How does a binder hold on to a surface where charged and greasy side chains sit side by side? Covering hydrophobic groups usually pays, but covering a charge strips away its water. That is the problem at this site on a bacterial RatA family toxin of a type II toxin-antitoxin system.

The target sequence is: MQHSDSKHLPYSCRQWFTLVADIESYPAFLPGWSSARILQSDGSRLQVEQQLRLGPLDLRFHSTAQLENCTRILITSNDGPFRNMTIDWRFAPLPEDHCQVSVEITLALRAGLLKRPLEQALGHSSGQLLRLFEQRAHALYSVR

Our starting binder is a nanobody: EVQLVESGGGLVQAGGSLRLSCVASGITIEYTRMAWYRQPPGNERDWVATIFIELLHYADSVKGRFTVSRDNAKNTLYLQMNSLEPEDTATYYCWDKLRDIWGQGTLVTVSS

Predicted starting complex, target first:
Amino acid sequence: MQHSDSKHLPYSCRQWFTLVADIESYPAFLPGWSSARILQSDGSRLQVEQQLRLGPLDLRFHSTAQLENCTRILITSNDGPFRNMTIDWRFAPLPEDHCQVSVEITLALRAGLLKRPLEQALGHSSGQLLRLFEQRAHALYSVR
Amino acid sequence: EVQLVESGGGLVQAGGSLRLSCVASGITIEYTRMAWYRQPPGNERDWVATIFIELLHYADSVKGRFTVSRDNAKNTLYLQMNSLEPEDTATYYCWDKLRDIWGQGTLVTVSS
């Protein structure tokens, strides 16, 4: 499975990078995330443990997040349900302190039965994922 | 070895200001969730503020008076404390959440 999306969004790339890098907050706004913990941090490299609850399924996995100076976050895993998982976030500056936010998701699953539940959690299209992050960004960064 | 060293505490009159520093070694704090806590005399430690990249959160009791910031080049976390009140008297600590490491603390005394 491979999905990609890109959007021109308000707020700076540093703000978007921060929001995506704040992995431990994902359960607060991403459906299906029951927990997310950073287990180790070595400068710009994070080791993360996450748990997804997808209907009757309870999936636990570890991932590595490589943080690149407000331009890219590369998340990889070969644990739990994933033979190979790659989530590649990119942030490109636009005029007026806006940001082009792009995400590319590539999944190879260990079992075919997991495809539909994981597509519902991760692959409600990349557009749905970006909408959830956009809603979170408005909650964090907009002034009322 | 990760070490956090606070400084900048002292005696100040009510209404005054202080800036606390927390110098980190053995880690790069730019992408680390860091916090300030304080322990009033005879009491438990209370959360003051948290910083992660551009995300800043403050306890209600200090909002508008305290500001947390970070200097990545100096690997140093700051707490700017303005409009100090006697109730702000405490030992102030910085904290690395991931490693559960505390500094030694720096005492702030606010006299009326």
């Amino acid at each position: 499975m491979q999905h990609s999306d890109s959007k021109h969004l308000p707020y700076s790339c540093r703000q978007w990078f921060t929001l995506v890098a704040d992995i431990e907050s994902y359960p607060a706004f991403l459906p299906g995330w029951s927990s997310a913990r950073i287990l180790q941090s070595d400068g710009s490299r994070l080791q993360v443990e996450q748990q997804l609850r997808l209907g009757p399924l309870d999936l636990r996995f570890h991932s590595t997040a490589q943080l690149e100076n407000c331009t890219r976050i590369l998340i990889t895993s070969n644990d739990g349900p994933f033979r190979n998982m790659t989530i590649d976030w990119r942030f490109a500056p636009l005029p007026e302190d806006h940001c082009q936010v792009s995400v590319e998701i590539t999944l190879a699953l260990r079992a075919g039965l997991l495809k539909r539940p994981l597509e519902q959690a991760l692959g409600h299209s990349s557009g749905q994922l970006l909408r959830l992050f956009e809603q979170r960004a408005h909650a964090l960064y907009s002034v009322r | 070895e990760v070490q956090l060293v606070e400084s900048g505490g002292g005696l100040v009159q009510a209404g005054g200001s202080l800036r606390l520093s927390c110098v980190a070694s053995g880690i790069t704090i730019e992408y680390t969730r860091m916090a300030w806590y304080r322990q009033p005399p005879g009491n438990e430690r209370d959360w003051v503020a948290t910083i992660f990249i551009e995300l800043l959160h403050y306890a209600d009791s200090v909002k508008g008076r305290f500001t947390v910031s970070r200097d990545n080049a100096k690997n140093t976390l700051y707490l700017q404390m303005n409009s100090l009140e006697p109730e702000d008297t405490a030992t102030y600590y910085c904290w690395d959440k991931l490693r559960d490491i505390w500094g030694q603390g720096t005492l702030v005394t606010v006299s009326s």

Numbering runs sequentially along each chain, not by an antibody scheme. Every structure and outcome here is predicted, and none is measured. Each change is made in the binder, on the running best, and judged against it.

We begin with p.Thr32Leu/p.Glu54Tyr. Thr32, in CDR1, has no steady contact. Glu54, in CDR2, packs against the target's helical Arg14 and Thr18, with a salt bridge to the first and a backbone hydrogen bond to the second. Computed binding goes up, and this becomes the running best. Leu32 only grazes the target's Ser41, while Tyr54 lies against Arg14 and Cys70 and hydrogen-bonds to Asn69. The ring's reach from helix to loop may outweigh the salt bridge.

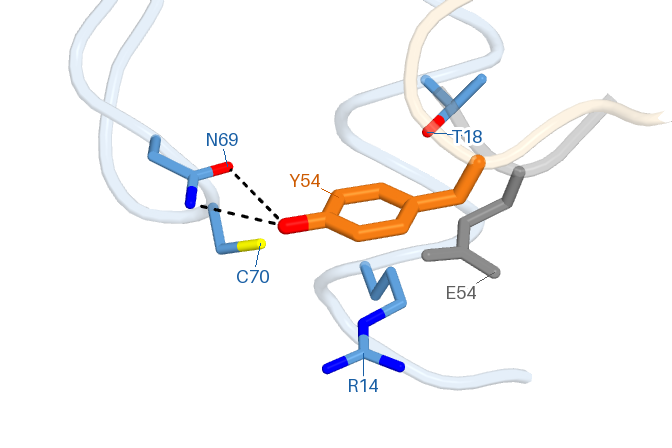
Here is p.Glu54Tyr by target Arg14, Thr18, Asn69 and Cys70, with the old side chain gray, the new one orange and target residues blue. Throughout, dashed lines are the polar contacts of just the one model drawn; a bond that most other predictions lack is treated as absent in the text.

Now take p.Tyr54Glu alone, replacing the ring that touches the target's Arg14, Asn69 and Cys70. The predicted effect is negative. Glutamate restores the salt bridge and Thr18 contacts but misses the loop. Since Leu32 stays, this isolates tyrosine's advantage, and we keep it.

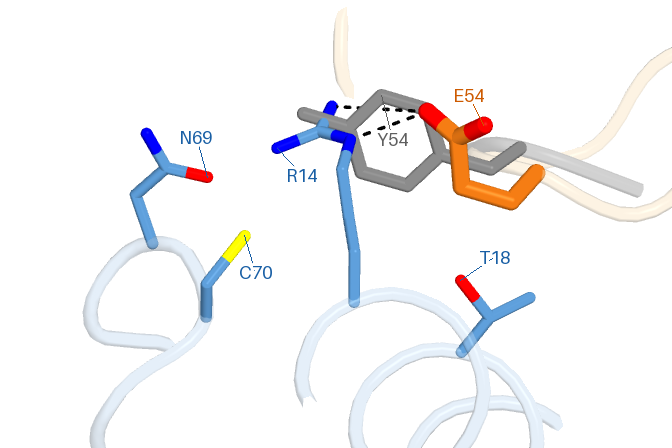
We see p.Tyr54Glu with target Arg14, Thr18, Asn69 and Cys70.

In p.Tyr54Ala/p.Leu98Trp, the same tyrosine changes along with CDR3's Leu98, which rests on target residues Ile38 through Ser41. The pair is computed to be unfavorable and is dropped. Ala54 touches only the helix, at Arg14, Gln15 and Thr18. Trp98 hydrogen-bonds to Glu24 and packs against Ile38, Ser41 and Leu46. Losing the loop could explain this, though tryptophan's share is unknown.

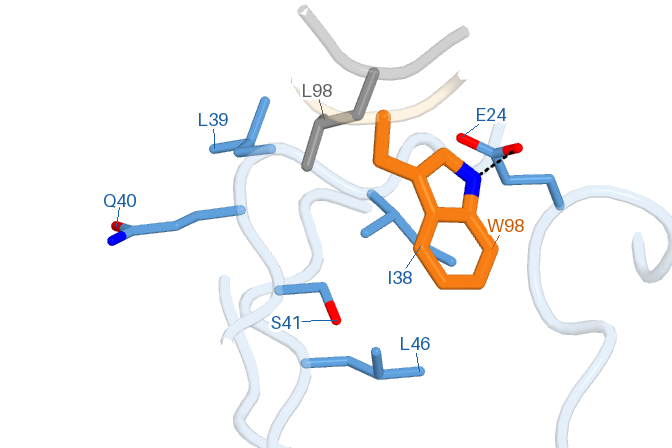
This is p.Leu98Trp among target Glu24, Ile38, Leu39, Gln40, Ser41 and Leu46.

Consider p.Tyr31Gln/p.Leu55Arg. CDR1's Tyr31 sits against the target's Phe17, Ser44 and Leu67, while CDR2's Leu55 just brushes Thr18 and Asp22. Computed binding goes down sharply, and we discard the design. It has no reliable pose. Removing a ring from a hydrophobic patch is a plausible cause, but the arginine may contribute.

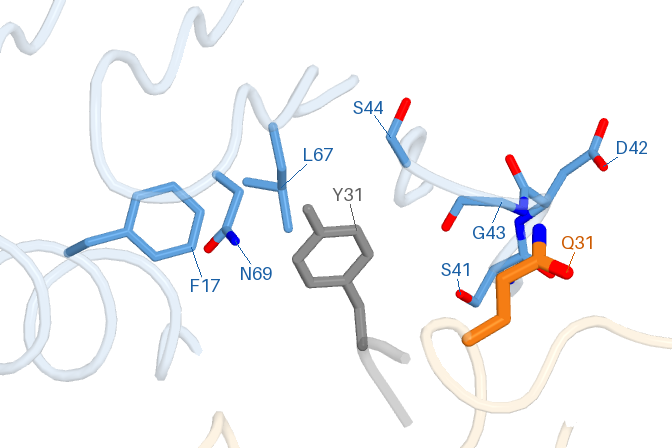
Overlaid on the earlier pose, p.Tyr31Gln appears with target Phe17, Ser41, Asp42, Gly43, Ser44, Leu67 and Asn69.

With p.Thr28Asn/p.Phe52Gly, we alter a CDR1 threonine touching the target's Gly43 and a CDR2 ring covering Thr18, Ala21 and Asp22. The predicted effect is strongly negative, so neither stays. The binder cannot be placed with confidence. Glycine would leave that helix face uncovered, although the two changes cannot be separated.

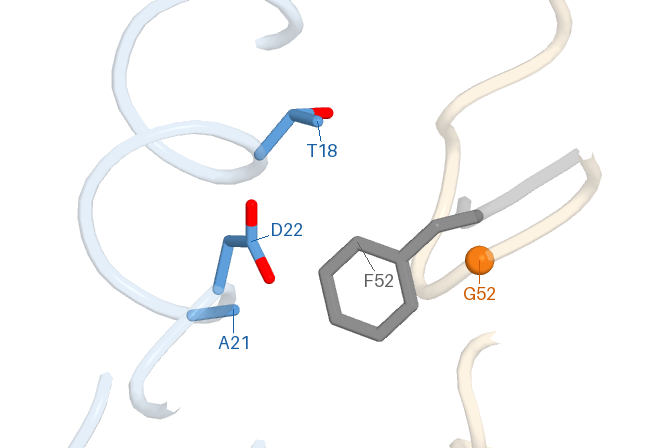
The view shows p.Phe52Gly beside target Thr18, Ala21 and Asp22.

Next is p.Arg99Thr, in CDR3, where arginine hydrogen-bonds to the backbone of the target's Ser41. This is computed to be favorable and joins the running best. Thr99 makes no lasting contact, so the contacts do not explain the gain. Perhaps holding a long, flexible side chain still costs more than one hydrogen bond returns.

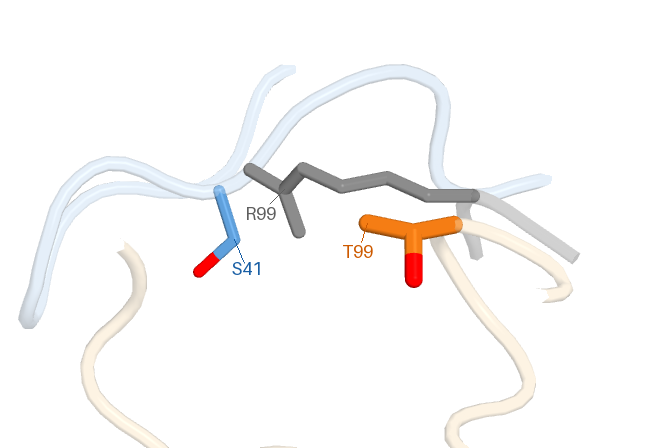
Here p.Arg99Thr is drawn with target Ser41.

Back in CDR2, we try p.Ile53Tyr/p.Tyr54Gln. Ile53 packs against the target's Phe17 and Thr18, and Tyr54 contacts Arg14, Thr18, Asn69 and Cys70. Down goes computed binding, by a wide margin, and both are rejected. No trustworthy pose emerges. A ring at 53 may crowd the helix just as the ring at 54 disappears.

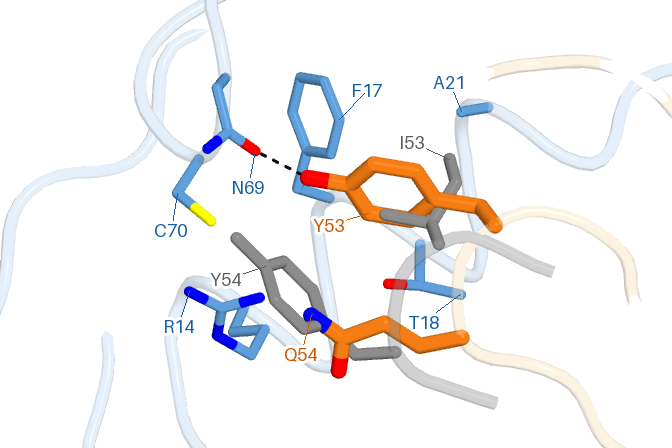
We see p.Ile53Tyr/p.Tyr54Gln with target Arg14, Phe17, Thr18, Ala21, Asn69 and Cys70.

What about p.Tyr31Trp/p.Phe52Leu? Tyr31 occupies the target's Phe17, Ser44 and Leu67 patch, here also hydrogen-bonding to Asn69's backbone, and Phe52 covers Thr18, Ala21 and Asp22. The design is computed to be highly unfavorable and is set aside. Trp31 keeps Phe17 and Leu67, packs against Leu46 and Asn69, and bonds to Gly43's backbone, but Leu52 retains only Asp22. Reduced helix coverage is one possible reason, and tryptophan's bulk another.

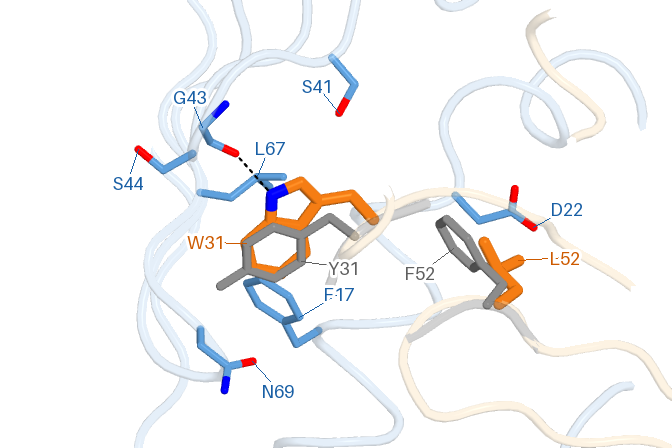
This is p.Tyr31Trp/p.Phe52Leu among target Phe17, Asp22, Ser41, Gly43, Ser44, Leu67 and Asn69.

The design p.Phe52Leu/p.Tyr54Arg replaces both CDR2 rings, one over the target's Ala21 and its neighbors, the other spanning Arg14 to Cys70. Its predicted effect is heavily negative, and the running best stands. The pose is uncertain, but an arginine beside the target's Arg14 could add repulsion to lost packing.

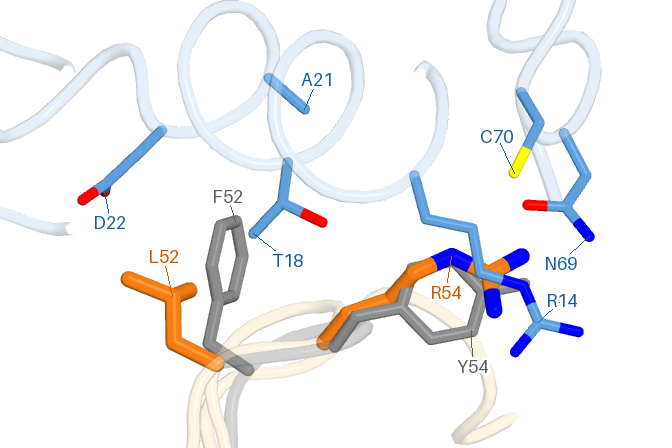
Superposed on the earlier pose, p.Phe52Leu/p.Tyr54Arg is shown with target Arg14, Thr18, Ala21, Asp22, Asn69 and Cys70.

We revisit p.Tyr54Glu with Thr99 present, the tyrosine still linking the target's helix to Asn69 and Cys70. Computed binding goes down, so tyrosine remains. Glu54 touches Arg14 and Thr18, this time without a salt bridge. Again the missing loop contacts seem to matter.

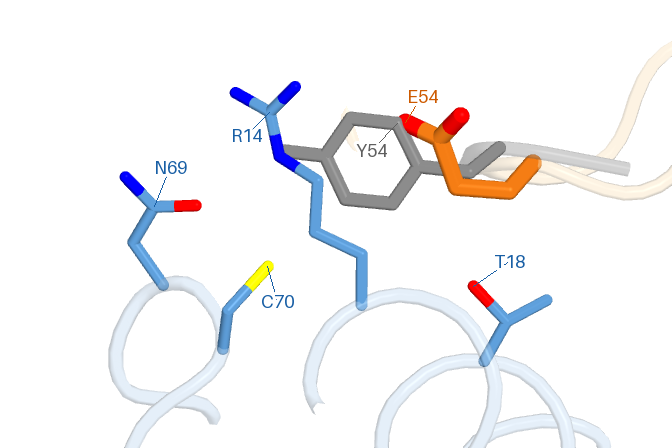
Here p.Tyr54Glu appears with target Arg14, Thr18, Asn69 and Cys70.

In CDR3, p.Lys97His replaces a lysine salt-bridged to the target's Glu24. The predicted effect is essentially neutral, and we retain lysine. Histidine hydrogen-bonds to the same glutamate, suggesting that a donor serves about as well as a full charge.

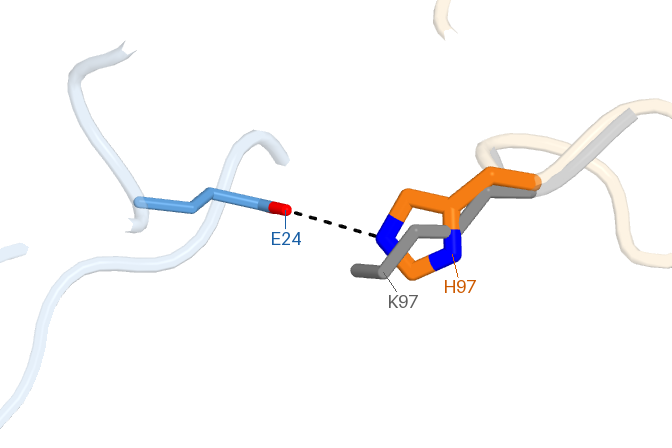
The view shows p.Lys97His with target Glu24.

Then comes p.Thr28Tyr, at the threonine resting on the target's Gly43. Computed binding stays about level, and threonine is kept. Tyrosine touches that same glycine, so its extra bulk apparently finds nothing more to hold.

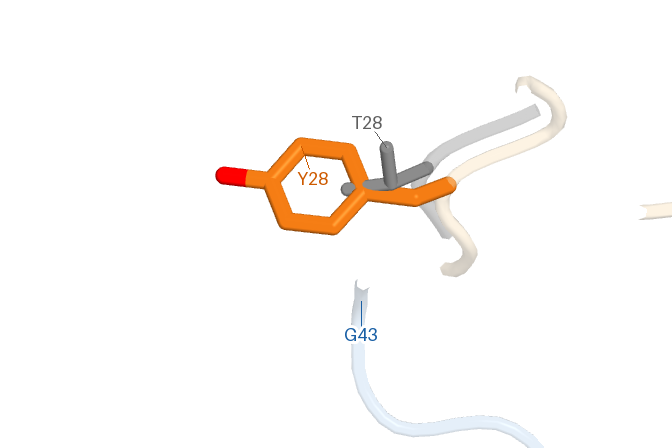
We see p.Thr28Tyr beside target Gly43.

In p.Thr28Ser/p.Leu32Ala, we trim that Gly43 contact residue together with the leucine that skims the target's Ser41. This is computed to be unfavorable and goes no further. Ser28 scarcely reaches Gly43, and Ala32 has no stable partner. Light packing at either position may be worth something.

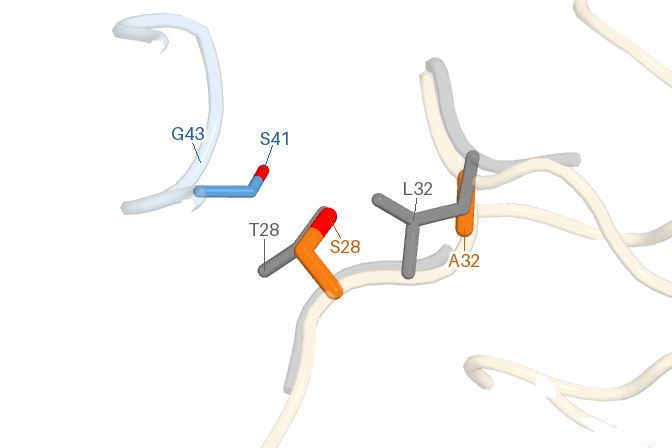
This is p.Thr28Ser/p.Leu32Ala with target Ser41 and Gly43.

Now consider p.Glu30Gln/p.Leu98Ser. CDR1's Glu30 lightly touches the target's Asn69, and Leu98 lies along the strand from Ile38 to Ser41. The predicted effect is positive, giving a new running best. Gln30 has no steady contact, while Ser98 keeps Ile38 and hydrogen-bonds to Glu24. The binder's Ile27 now packs against Ser41, and its Thr28 backbone hydrogen-bonds to that serine. A smaller residue at 98 may let CDR1 settle onto the strand, but neither change is tested alone.

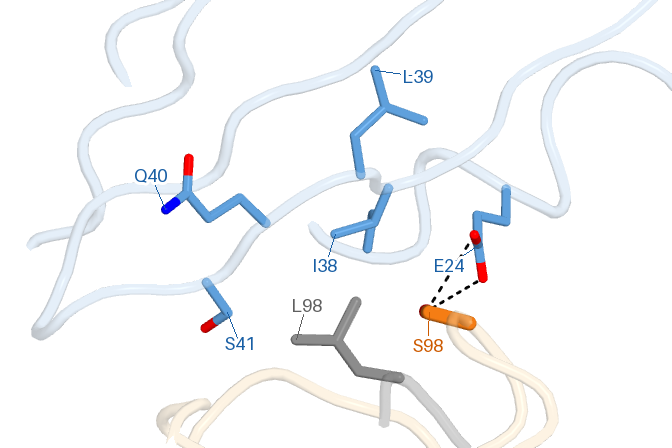
Here is p.Leu98Ser with target Glu24, Ile38, Leu39, Gln40 and Ser41.

With p.Arg33Tyr, we replace the CDR1 arginine that pairs with the target's Asp22. Computed binding goes down, and arginine stays. Tyr33 finds no regular partner, and the binder's Lys97 also loses its bridge to Glu24. Leaving both acids without their salt bridges is the likely cost.

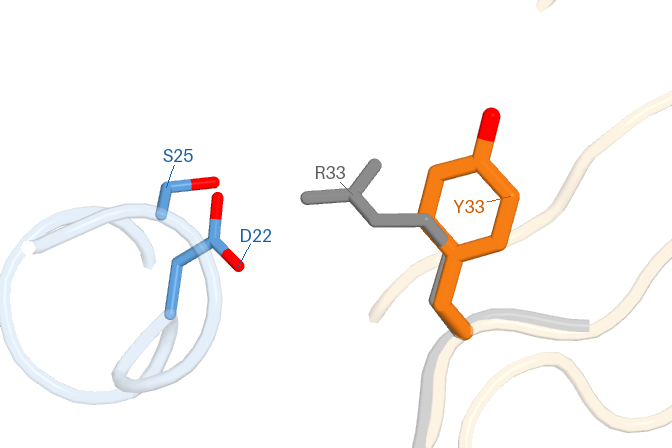
The view shows p.Arg33Tyr with target Asp22 and Ser25.

Take p.Leu32Ile/p.Ile53Phe. Leu32 by now packs against the target's Ile38 and Ser41, and Ile53 against Phe17 and Thr18. The pair is computed to be very unfavorable and is not adopted. Ile32 keeps only Ile38. Phe53 adds Asn69 and Cys70, while the binder's Tyr54 loses its Asn69 hydrogen bond and Cys70 packing. The new ring seems to displace its neighbor, though isoleucine may share the blame.

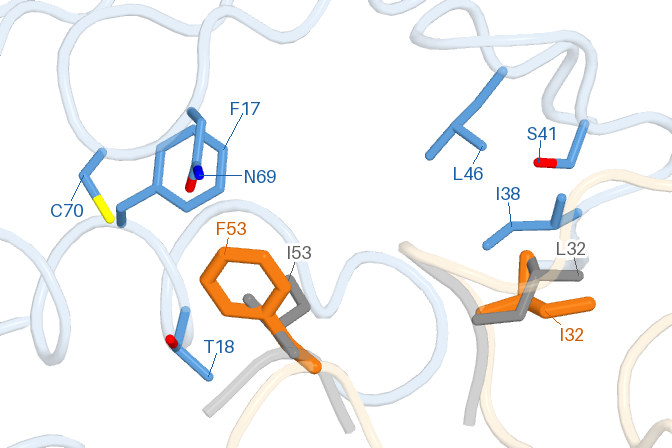
We see p.Leu32Ile/p.Ile53Phe among target Phe17, Thr18, Ile38, Ser41, Leu46, Asn69 and Cys70.

The best design overall carries p.Glu30Gln/p.Thr32Leu/p.Glu54Tyr/p.Leu98Ser/p.Arg99Thr. Its computed binding is far above the start's, with a confidently modelled interface.

Its sequence is: EVQLVESGGGLVQAGGSLRLSCVASGITIQYLRMAWYRQPPGNERDWVATIFIYLLHYADSVKGRFTVSRDNAKNTLYLQMNSLEPEDTATYYCWDKSTDIWGQGTLVTVSS

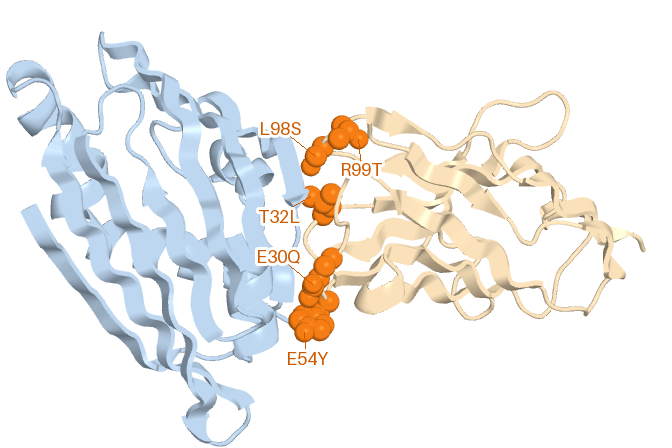
The whole final complex shows the target pale blue, the binder pale orange and side chains differing from the start as orange spheres.

So what does this target want? The predictions favor a hydrophobic center: binder Tyr31 against target Phe17 and Leu67, Phe52 over Ala21, and compact Ile53 against Phe17 and Thr18, though these three are changed only in pairs. The clearest preference is tyrosine over glutamate at 54, reaching from the target's Arg14 to Asn69 and Cys70.

Around that center, they favor arginine at 33 for the target's Asp22, and lysine or histidine at 97 for Glu24. Along the target's strand, they favor Thr28 and Leu32 near Ser41 and threonine over arginine at 99, with small, polar Ser98 supported only alongside Gln30. On these predictions, avoid giving up the rings at 31, 52 and 54, crowding 53 with another, or leaving the target's Asp22 unpaired.